Designing a minibinder for a bacterial GNAT family N-acetyltransferase

Target, a bacterial GNAT family N-acetyltransferase: MEIKIQLAKKGQARDCLSCVKHSELWEAYFKSNSTAENDIKEMITKKQIYLALNKNNECIGFMGVIHNGCFRKFSYLSIIAVESNSRNNGVGKKLIKKYEETGFKQADRVFLLVSDFNKKAQLLYKKLGYKQVGKIPDLFKKGVSENLFVKYKI

Starting minibinder: SEEEQRRDDRLLLAFELSDLVDQLKRADDPEKVLRNFALNLKEDVRTGLYGLPADFFDALRADFVRIFRAKGGDPTEAAAMLERVIRRVFG

Backbone model:
Amino acid sequence: MEIKIQLAKKGQARDCLSCVKHSELWEAYFKSNSTAENDIKEMITKKQIYLALNKNNECIGFMGVIHNGCFRKFSYLSIIAVESNSRNNGVGKKLIKKYEETGFKQADRVFLLVSDFNKKAQLLYKKLGYKQVGKIPDLFKKGVSENLFVKYKI
Amino acid sequence: SEEEQRRDDRLLLAFELSDLVDQLKRADDPEKVLRNFALNLKEDVRTGLYGLPADFFDALRADFVRIFRAKGGDPTEAAAMLERVIRRVFG
């Protein structure tokens, strides 16, 4: 599957929202969040959103990257989502690869958080060379812990 | 450890197969979804599916397509078959 990863342009926040529908991330953080589209628009203006586009230029996934978002020095992957009909096509891995490429240009390690309920993502990041270095209870939502993962530049 | 990594790989595959079942229930073209999954599986997991026959995924795909077509393009029974196989093999 041919996939392009590029910075989101103005007007593409709704494409990002469509990628989180039918997901545990939608149920946990987006379904009841009336400001989600505006938050994504703000991240787009800060050049923090990358889209995954198929050959028809349709958005099939996205990620949010905050440069210096971890300890004011390291990149932080704030969100990653793949549209439900495009899962298992390597889109998530291509987004993560782009995240690592950009983050390793500025520092020797990158960080991300994975919610307790997202066991698949925890296993995937572990397979991709990430290590869990912490667990933070109730960080974004009461009753939900976030697992802090790091990967070092080789 | 190597044993821990094999267990994690097998569990990750089970999650990927569960996601695939959900995808197939909603897909406009489930046969295309299966073809793409098989292609990505070869690239991502060349060896390391311990305890599975070499033709496991080809056979699983063929069974899905057979049931799906026999049911007039309704994925319900074919998806249910996949769920049962996943539970039996990975449960």

All structures and binding outcomes here are computed predictions, not measurements.

In round 1, would the binder mutations D8E and F37L make predicted binding worse or better?

Result: Neither, so the starting design remains the baseline. On binder helix 1, the longer glutamate keeps aspartate's contact with target L123 and its salt bridge to target K126. On helix 2, F37 rests against target N88, whereas the smaller leucine only grazes N88 and N89. Binder N40 loses backbone hydrogen bonds to that target loop, but A38 moves into contact, perhaps compensating.

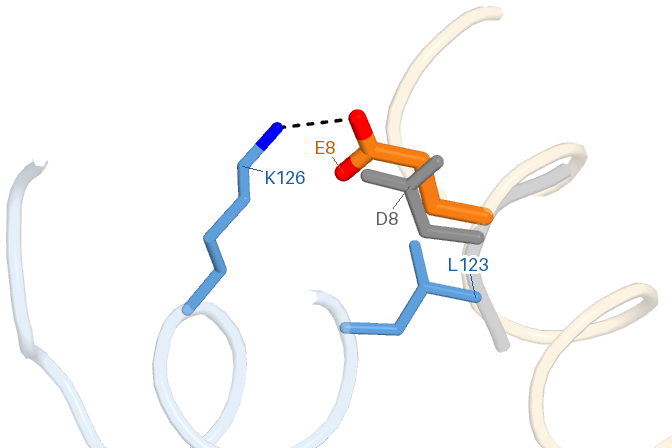
D8E beside target L123 and K126, with the old side chain gray, the new one orange and target residues blue. Dashes in these pictures mark polar contacts in a single prediction; the text follows the consensus of the predictions, so the two can differ.

How do F15Y and L49F, in round 2, affect predicted recognition of the target?

Result: Recognition improves, and both mutations enter the baseline. Tyrosine lies against target K119, K120 and L123, as phenylalanine did. In a binder loop, L49 has no lasting contact, but F49 leans on target K127 and makes a backbone hydrogen bond to it. Aromatic rings suit the long hydrocarbon stems of lysines. Binder E16 also gains a salt bridge to target K120. Neither mutation can be credited alone.

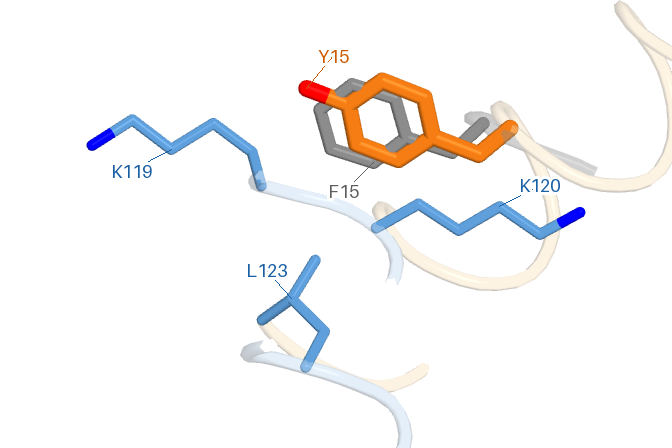
F15Y with target K119, K120 and L123.

With L12E and F49P in round 3, is the binder expected to become less sticky?

Result: Yes, much less, and both are discarded. No reliable bound arrangement emerges. In the baseline, L12 on helix 1 meets target L123 and L124, a greasy patch where a charge is probably costly. Proline removes the ring that lies on target K127 and constrains the binder loop. Either could be responsible.

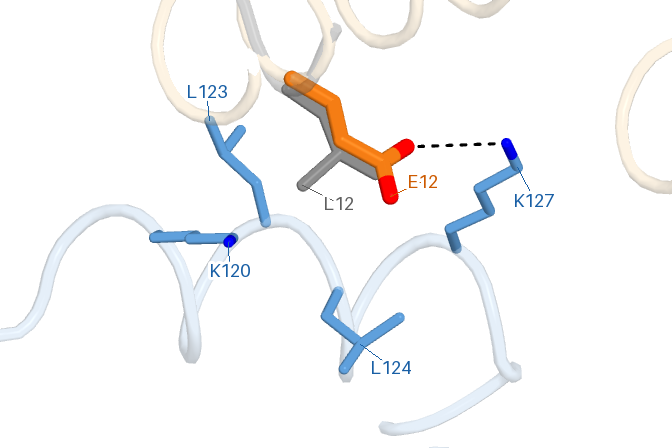
L12E with target K120, L123, L124 and K127.

Would round 4's E16N, D19Q and N40P make modelled binding worse or better?

Result: Far worse, so the baseline stands. The variant cannot be placed on the target with confidence. Binder E16 and D19 both form salt bridges to target K120, which neutral amides cannot do. Binder N40 hydrogen bonds to target N88 and N89, and proline removes that side chain while probably distorting helix 2. The effects cannot be separated.

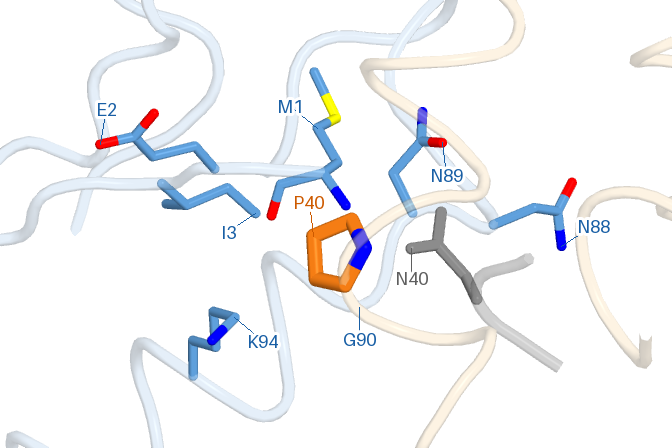
N40P laid onto the earlier design's pose, with target residues including N88, N89 and G90.

What do N36F and F49W do to predicted recognition in round 5?

Result: It looks essentially the same, and neither is kept. On helix 2, N36 hardly reaches target N89, while phenylalanine touches both N89 and M1. Tryptophan at 49 keeps the backbone hydrogen bond to target K127 and spreads across K93, L124 and L128 too. The added contact brings no evident gain.

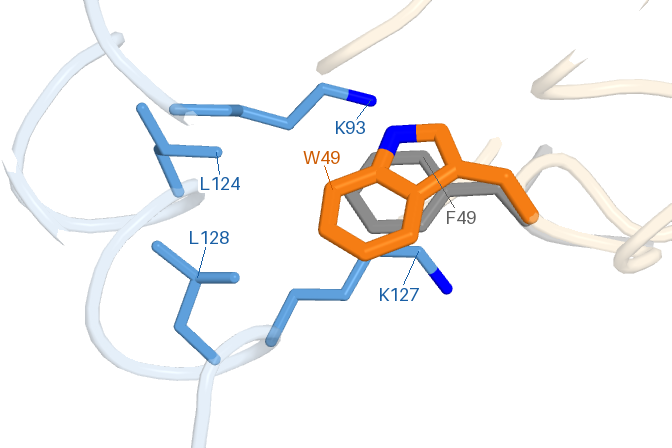
F49W with target K93, L124, K127 and L128.

Do D8V, E16Y and F49I leave the round 6 binder less sticky in the prediction?

Result: Yes, far less, and the baseline is unchanged. There is no trustworthy complex to inspect. Valine replaces an acid beside target L123, and isoleucine replaces the ring on target K127. Tyrosine cannot reproduce E16's salt bridge to target K120 and may crowd its hydrogen bonds to N88. That is a plausible cause, though it is not isolated.

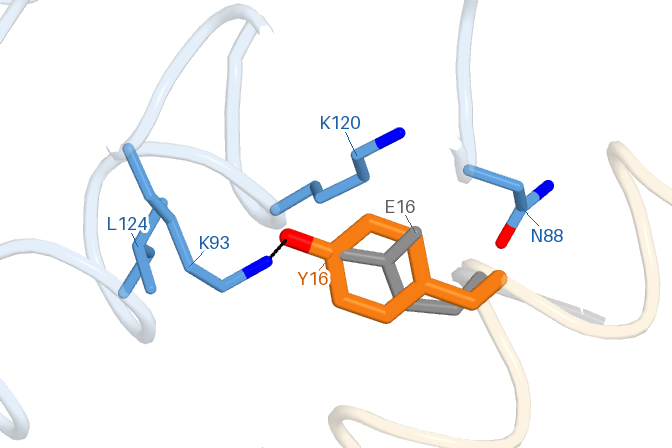
E16Y with target N88, K93, K120 and L124.

In round 7, would A80E make predicted binding worse or better?

Result: Far better, and A80E joins the baseline. Position 80, on helix 4, makes no sustained target contact as either residue. Elsewhere, binder F49 gains contact with target L124 and binder Y50 with target K127, while some hydrogen bonds to target N88 disappear. Extra negative charge may suit this lysine-rich site, but the contacts do not explain so large a gain.

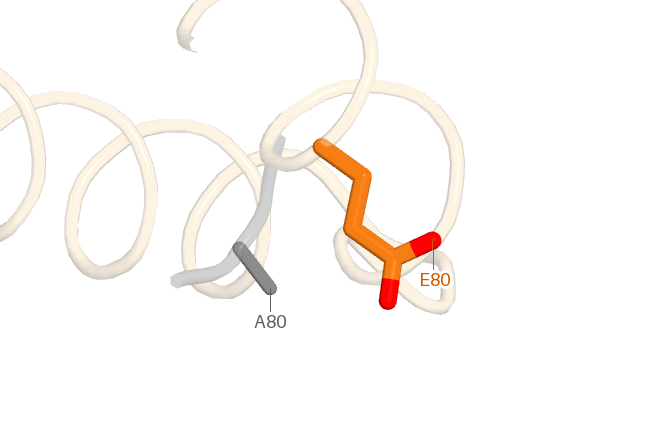
A80E, with the old binder laid onto the new pose and no target residue near enough to draw.

How does modelled recognition respond to L11M, L20E and Q23F in round 8?

Result: It suffers badly, and all are dropped. These positions lie along helix 1. Methionine keeps leucine's contact with target L123. L20 only brushes target N88, whereas glutamate hydrogen bonds to it. Phenylalanine trades Q23's hydrogen bond to the target R87 backbone for contact with N85. Binder E16 loses its salt bridge to target K120, which may outweigh the new hydrogen bonds.

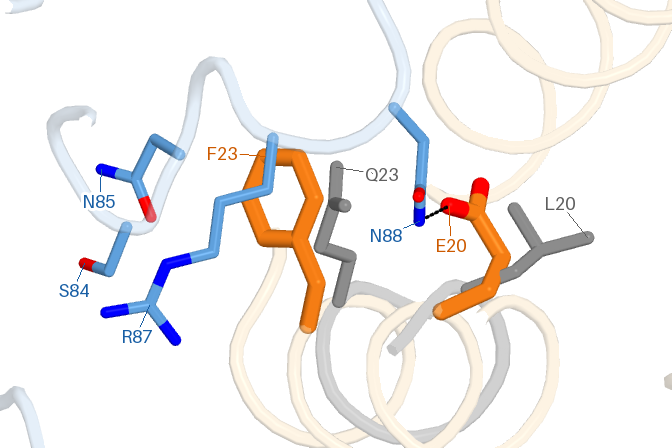
Q23F and L20E with target S84, N85, R87 and N88.

With L20N alone in round 9, is the binder predicted to become less sticky?

Result: Yes, much less, so L20 stays. Both side chains only skim target N88, yet binder E16 again loses target K120, and binder F49 loses target K93. Leucine may support the binder's fold or seating in a way polar residues cannot, which would also fit round 8.

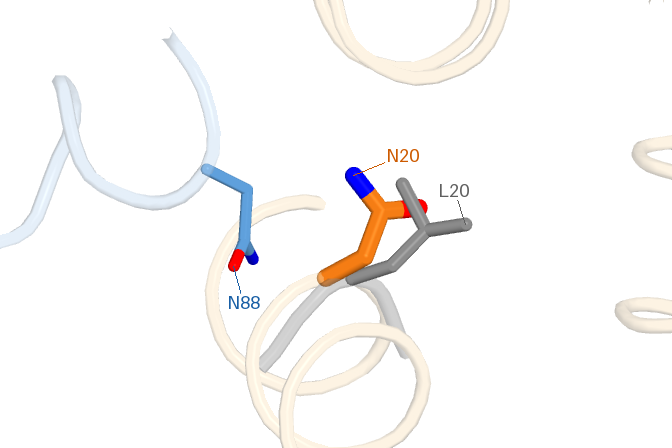
L20N beside target N88.

Would Y50Q, in round 10, make computed binding worse or better?

Result: Far worse, and Y50 is retained. This loop tyrosine rests on target K127, while glutamine finds no stable partner. Neighboring F49 loses contact with target K93, and binder R26 loses a hydrogen bond to target N85. The ring may help shape the loop that presents F49.

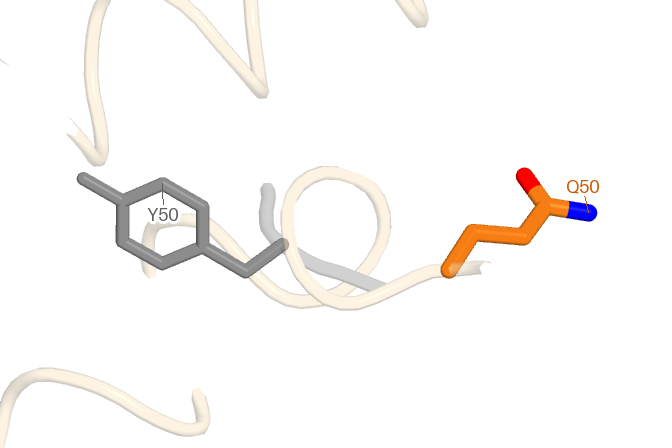
Y50Q, with the old binder laid onto the new pose and no target residue near enough to draw.

What effect do D19I and F37N have on predicted recognition in round 11?

Result: Recognition suffers greatly, and neither is adopted. The model finds no convincing way to dock the variant. Isoleucine cannot make D19's salt bridge to target K120, and asparagine removes the ring against target N88. Leucine is tolerated at 37 in round 1, so any harm there may reflect lost hydrophobic character more than lost aromaticity.

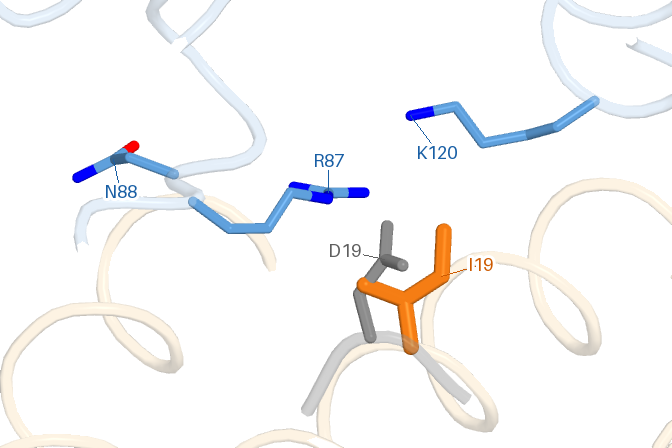
D19I with target R87, N88 and K120.

Is the round 12 variant, with F37Y and D44N, expected to be less sticky?

Result: Yes, by a wide margin, and the baseline holds. Tyrosine preserves the contact with target N88. Further along helix 2, asparagine reduces D44's salt bridge with target K93 to a hydrogen bond, and binder E16 loses its bridge to target K120. Weaker charge pairing is a likely cause, though the added hydroxyl may contribute.

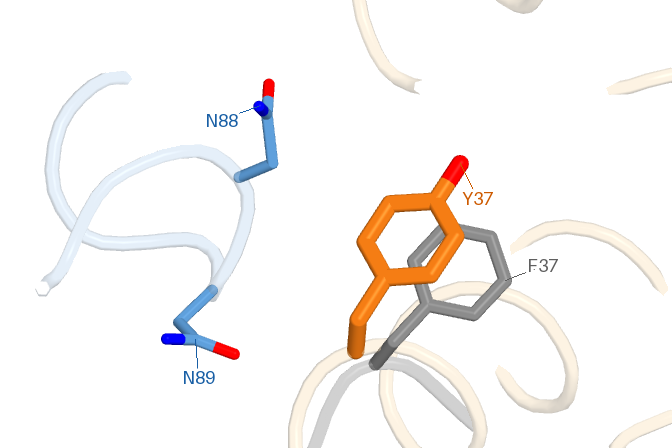
F37Y with target N88 and N89.

In round 13, would D19E, Q23G and F49I make predicted binding worse or better?

Result: Neither, and they are not carried forward. Glutamate preserves the salt bridge to target K120, while glycine gives up the hydrogen bond to the target R87 backbone. F49 in this baseline touches target K93, L124, K127 and L128; isoleucine keeps K93, L128 and the backbone hydrogen bond to K127. This suggests F49I is not the main problem in round 6. Binder Y50 also leaves target K127, so that contact alone probably does not explain round 10.

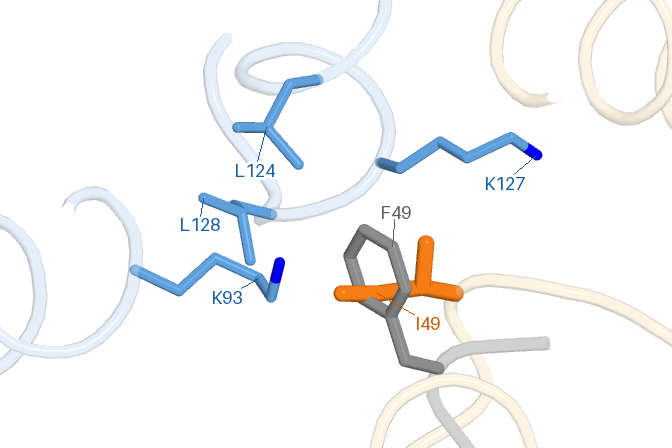
F49I with target K93, L124, K127 and L128.

How does A78V affect modelled recognition in round 14?

Result: It looks essentially unchanged, so A78 stays. Neither residue engages the target from this spot on helix 4, and binder N36 settling against target N89 makes no apparent difference.

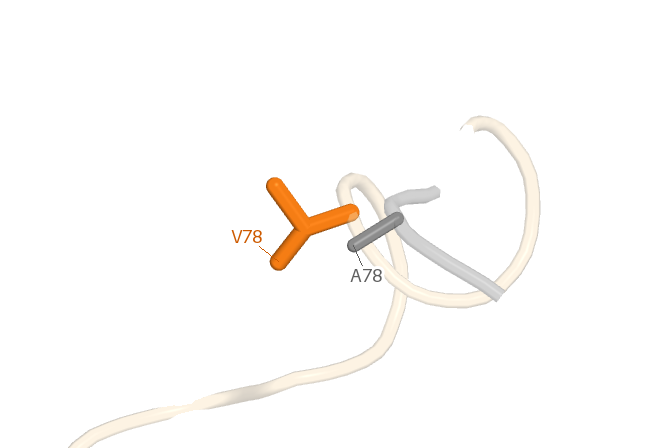
A78V, with no target residue near enough to draw.

With D8N, L11F and D44N in round 15, does predicted stickiness fall?

Result: Yes, steeply, and all are set aside. Asparagine at 8 loses contact with target L123, while phenylalanine at 11 keeps leucine's contact there. D44N again leaves only a hydrogen bond to target K93, and binder E16 again loses its salt bridge to target K120. The echo of round 12 points toward D44N, although it is never tested alone.

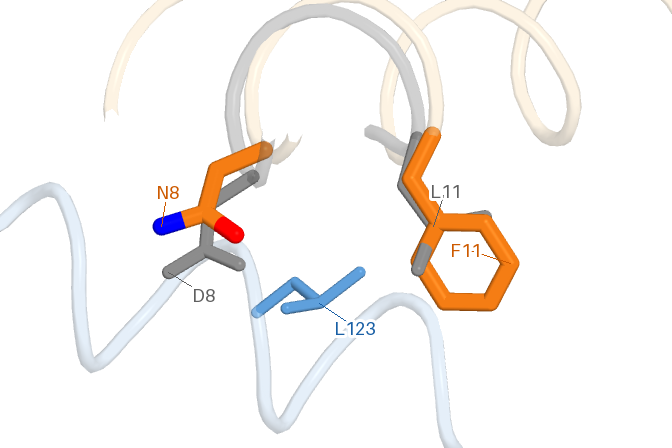
L11F and D8N with target L123.

Would Q23I, N40Q and R46D, in round 16, make predicted binding worse or better?

Result: Better, and all enter the baseline. Isoleucine exchanges the hydrogen bond to the target R87 backbone for close contact with N85 and R87. Glutamine at 40 still lies along target N88 and N89, and touches G90 in place of hydrogen bonding to its backbone. Binder E16 and L20 gain hydrogen bonds to target N88. Position 46 on helix 2 has no persistent contact before or after, but swapping a base for an acid may suit the positive site. Credit cannot be divided among them.

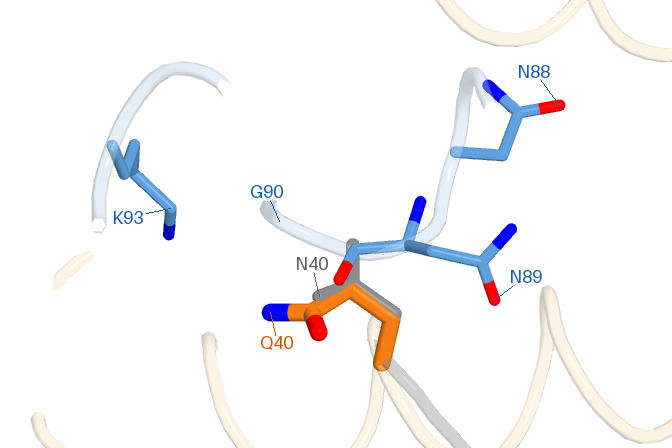
N40Q with target N88, N89, G90 and K93.

This last baseline is the best design overall. It carries F15Y, Q23I, N40Q, R46D, L49F and A80E, has a confidently modelled interface, and is predicted to bind far better than the start.

Final minibinder: SEEEQRRDDRLLLAYELSDLVDILKRADDPEKVLRNFALQLKEDVDTGFYGLPADFFDALRADFVRIFRAKGGDPTEAAEMLERVIRRVFG

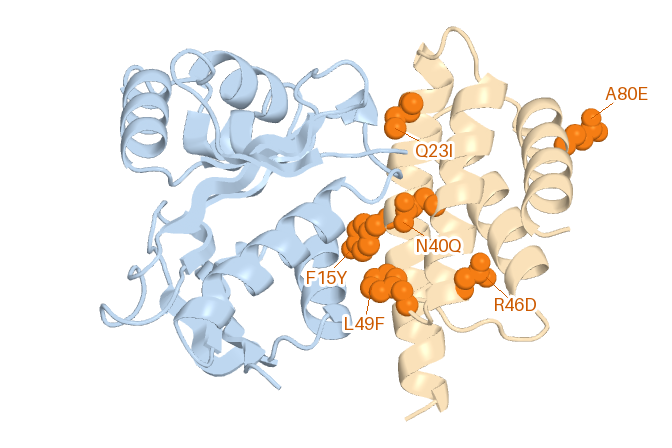
The final complex, with the target pale blue, the binder pale orange and side chains that differ from the start as orange spheres.

What does this target want from a binder?

The predictions favor acids facing its basic residues: binder E16 and D19 at target K120, with D19 also reaching R87, and binder D44 at target K93. Binder E4, D8 and D9 add salt bridges to target K126 and K127. Negative charge away from the interface may also help, most clearly at binder position 80.

They also favor hydrophobic side chains at binder 11 and 12 against target L123 and L124, a ring at 15 along target K119 and K120, and a large hydrophobic residue at 49 over target K93, L124, K127 and L128, where tryptophan shows no advantage over phenylalanine. Binder I23, F37 and Q40 fit the target stretch from N85 to G90, with binder E16 hydrogen bonding to target N88.

The clearest changes to avoid are L20N and Y50Q, each very costly alone in the predictions despite modest direct contact. Evidence from combined mutations also argues against neutralizing binder 16, 19 or 44, putting a charge at 12, or placing proline at 40 or 49.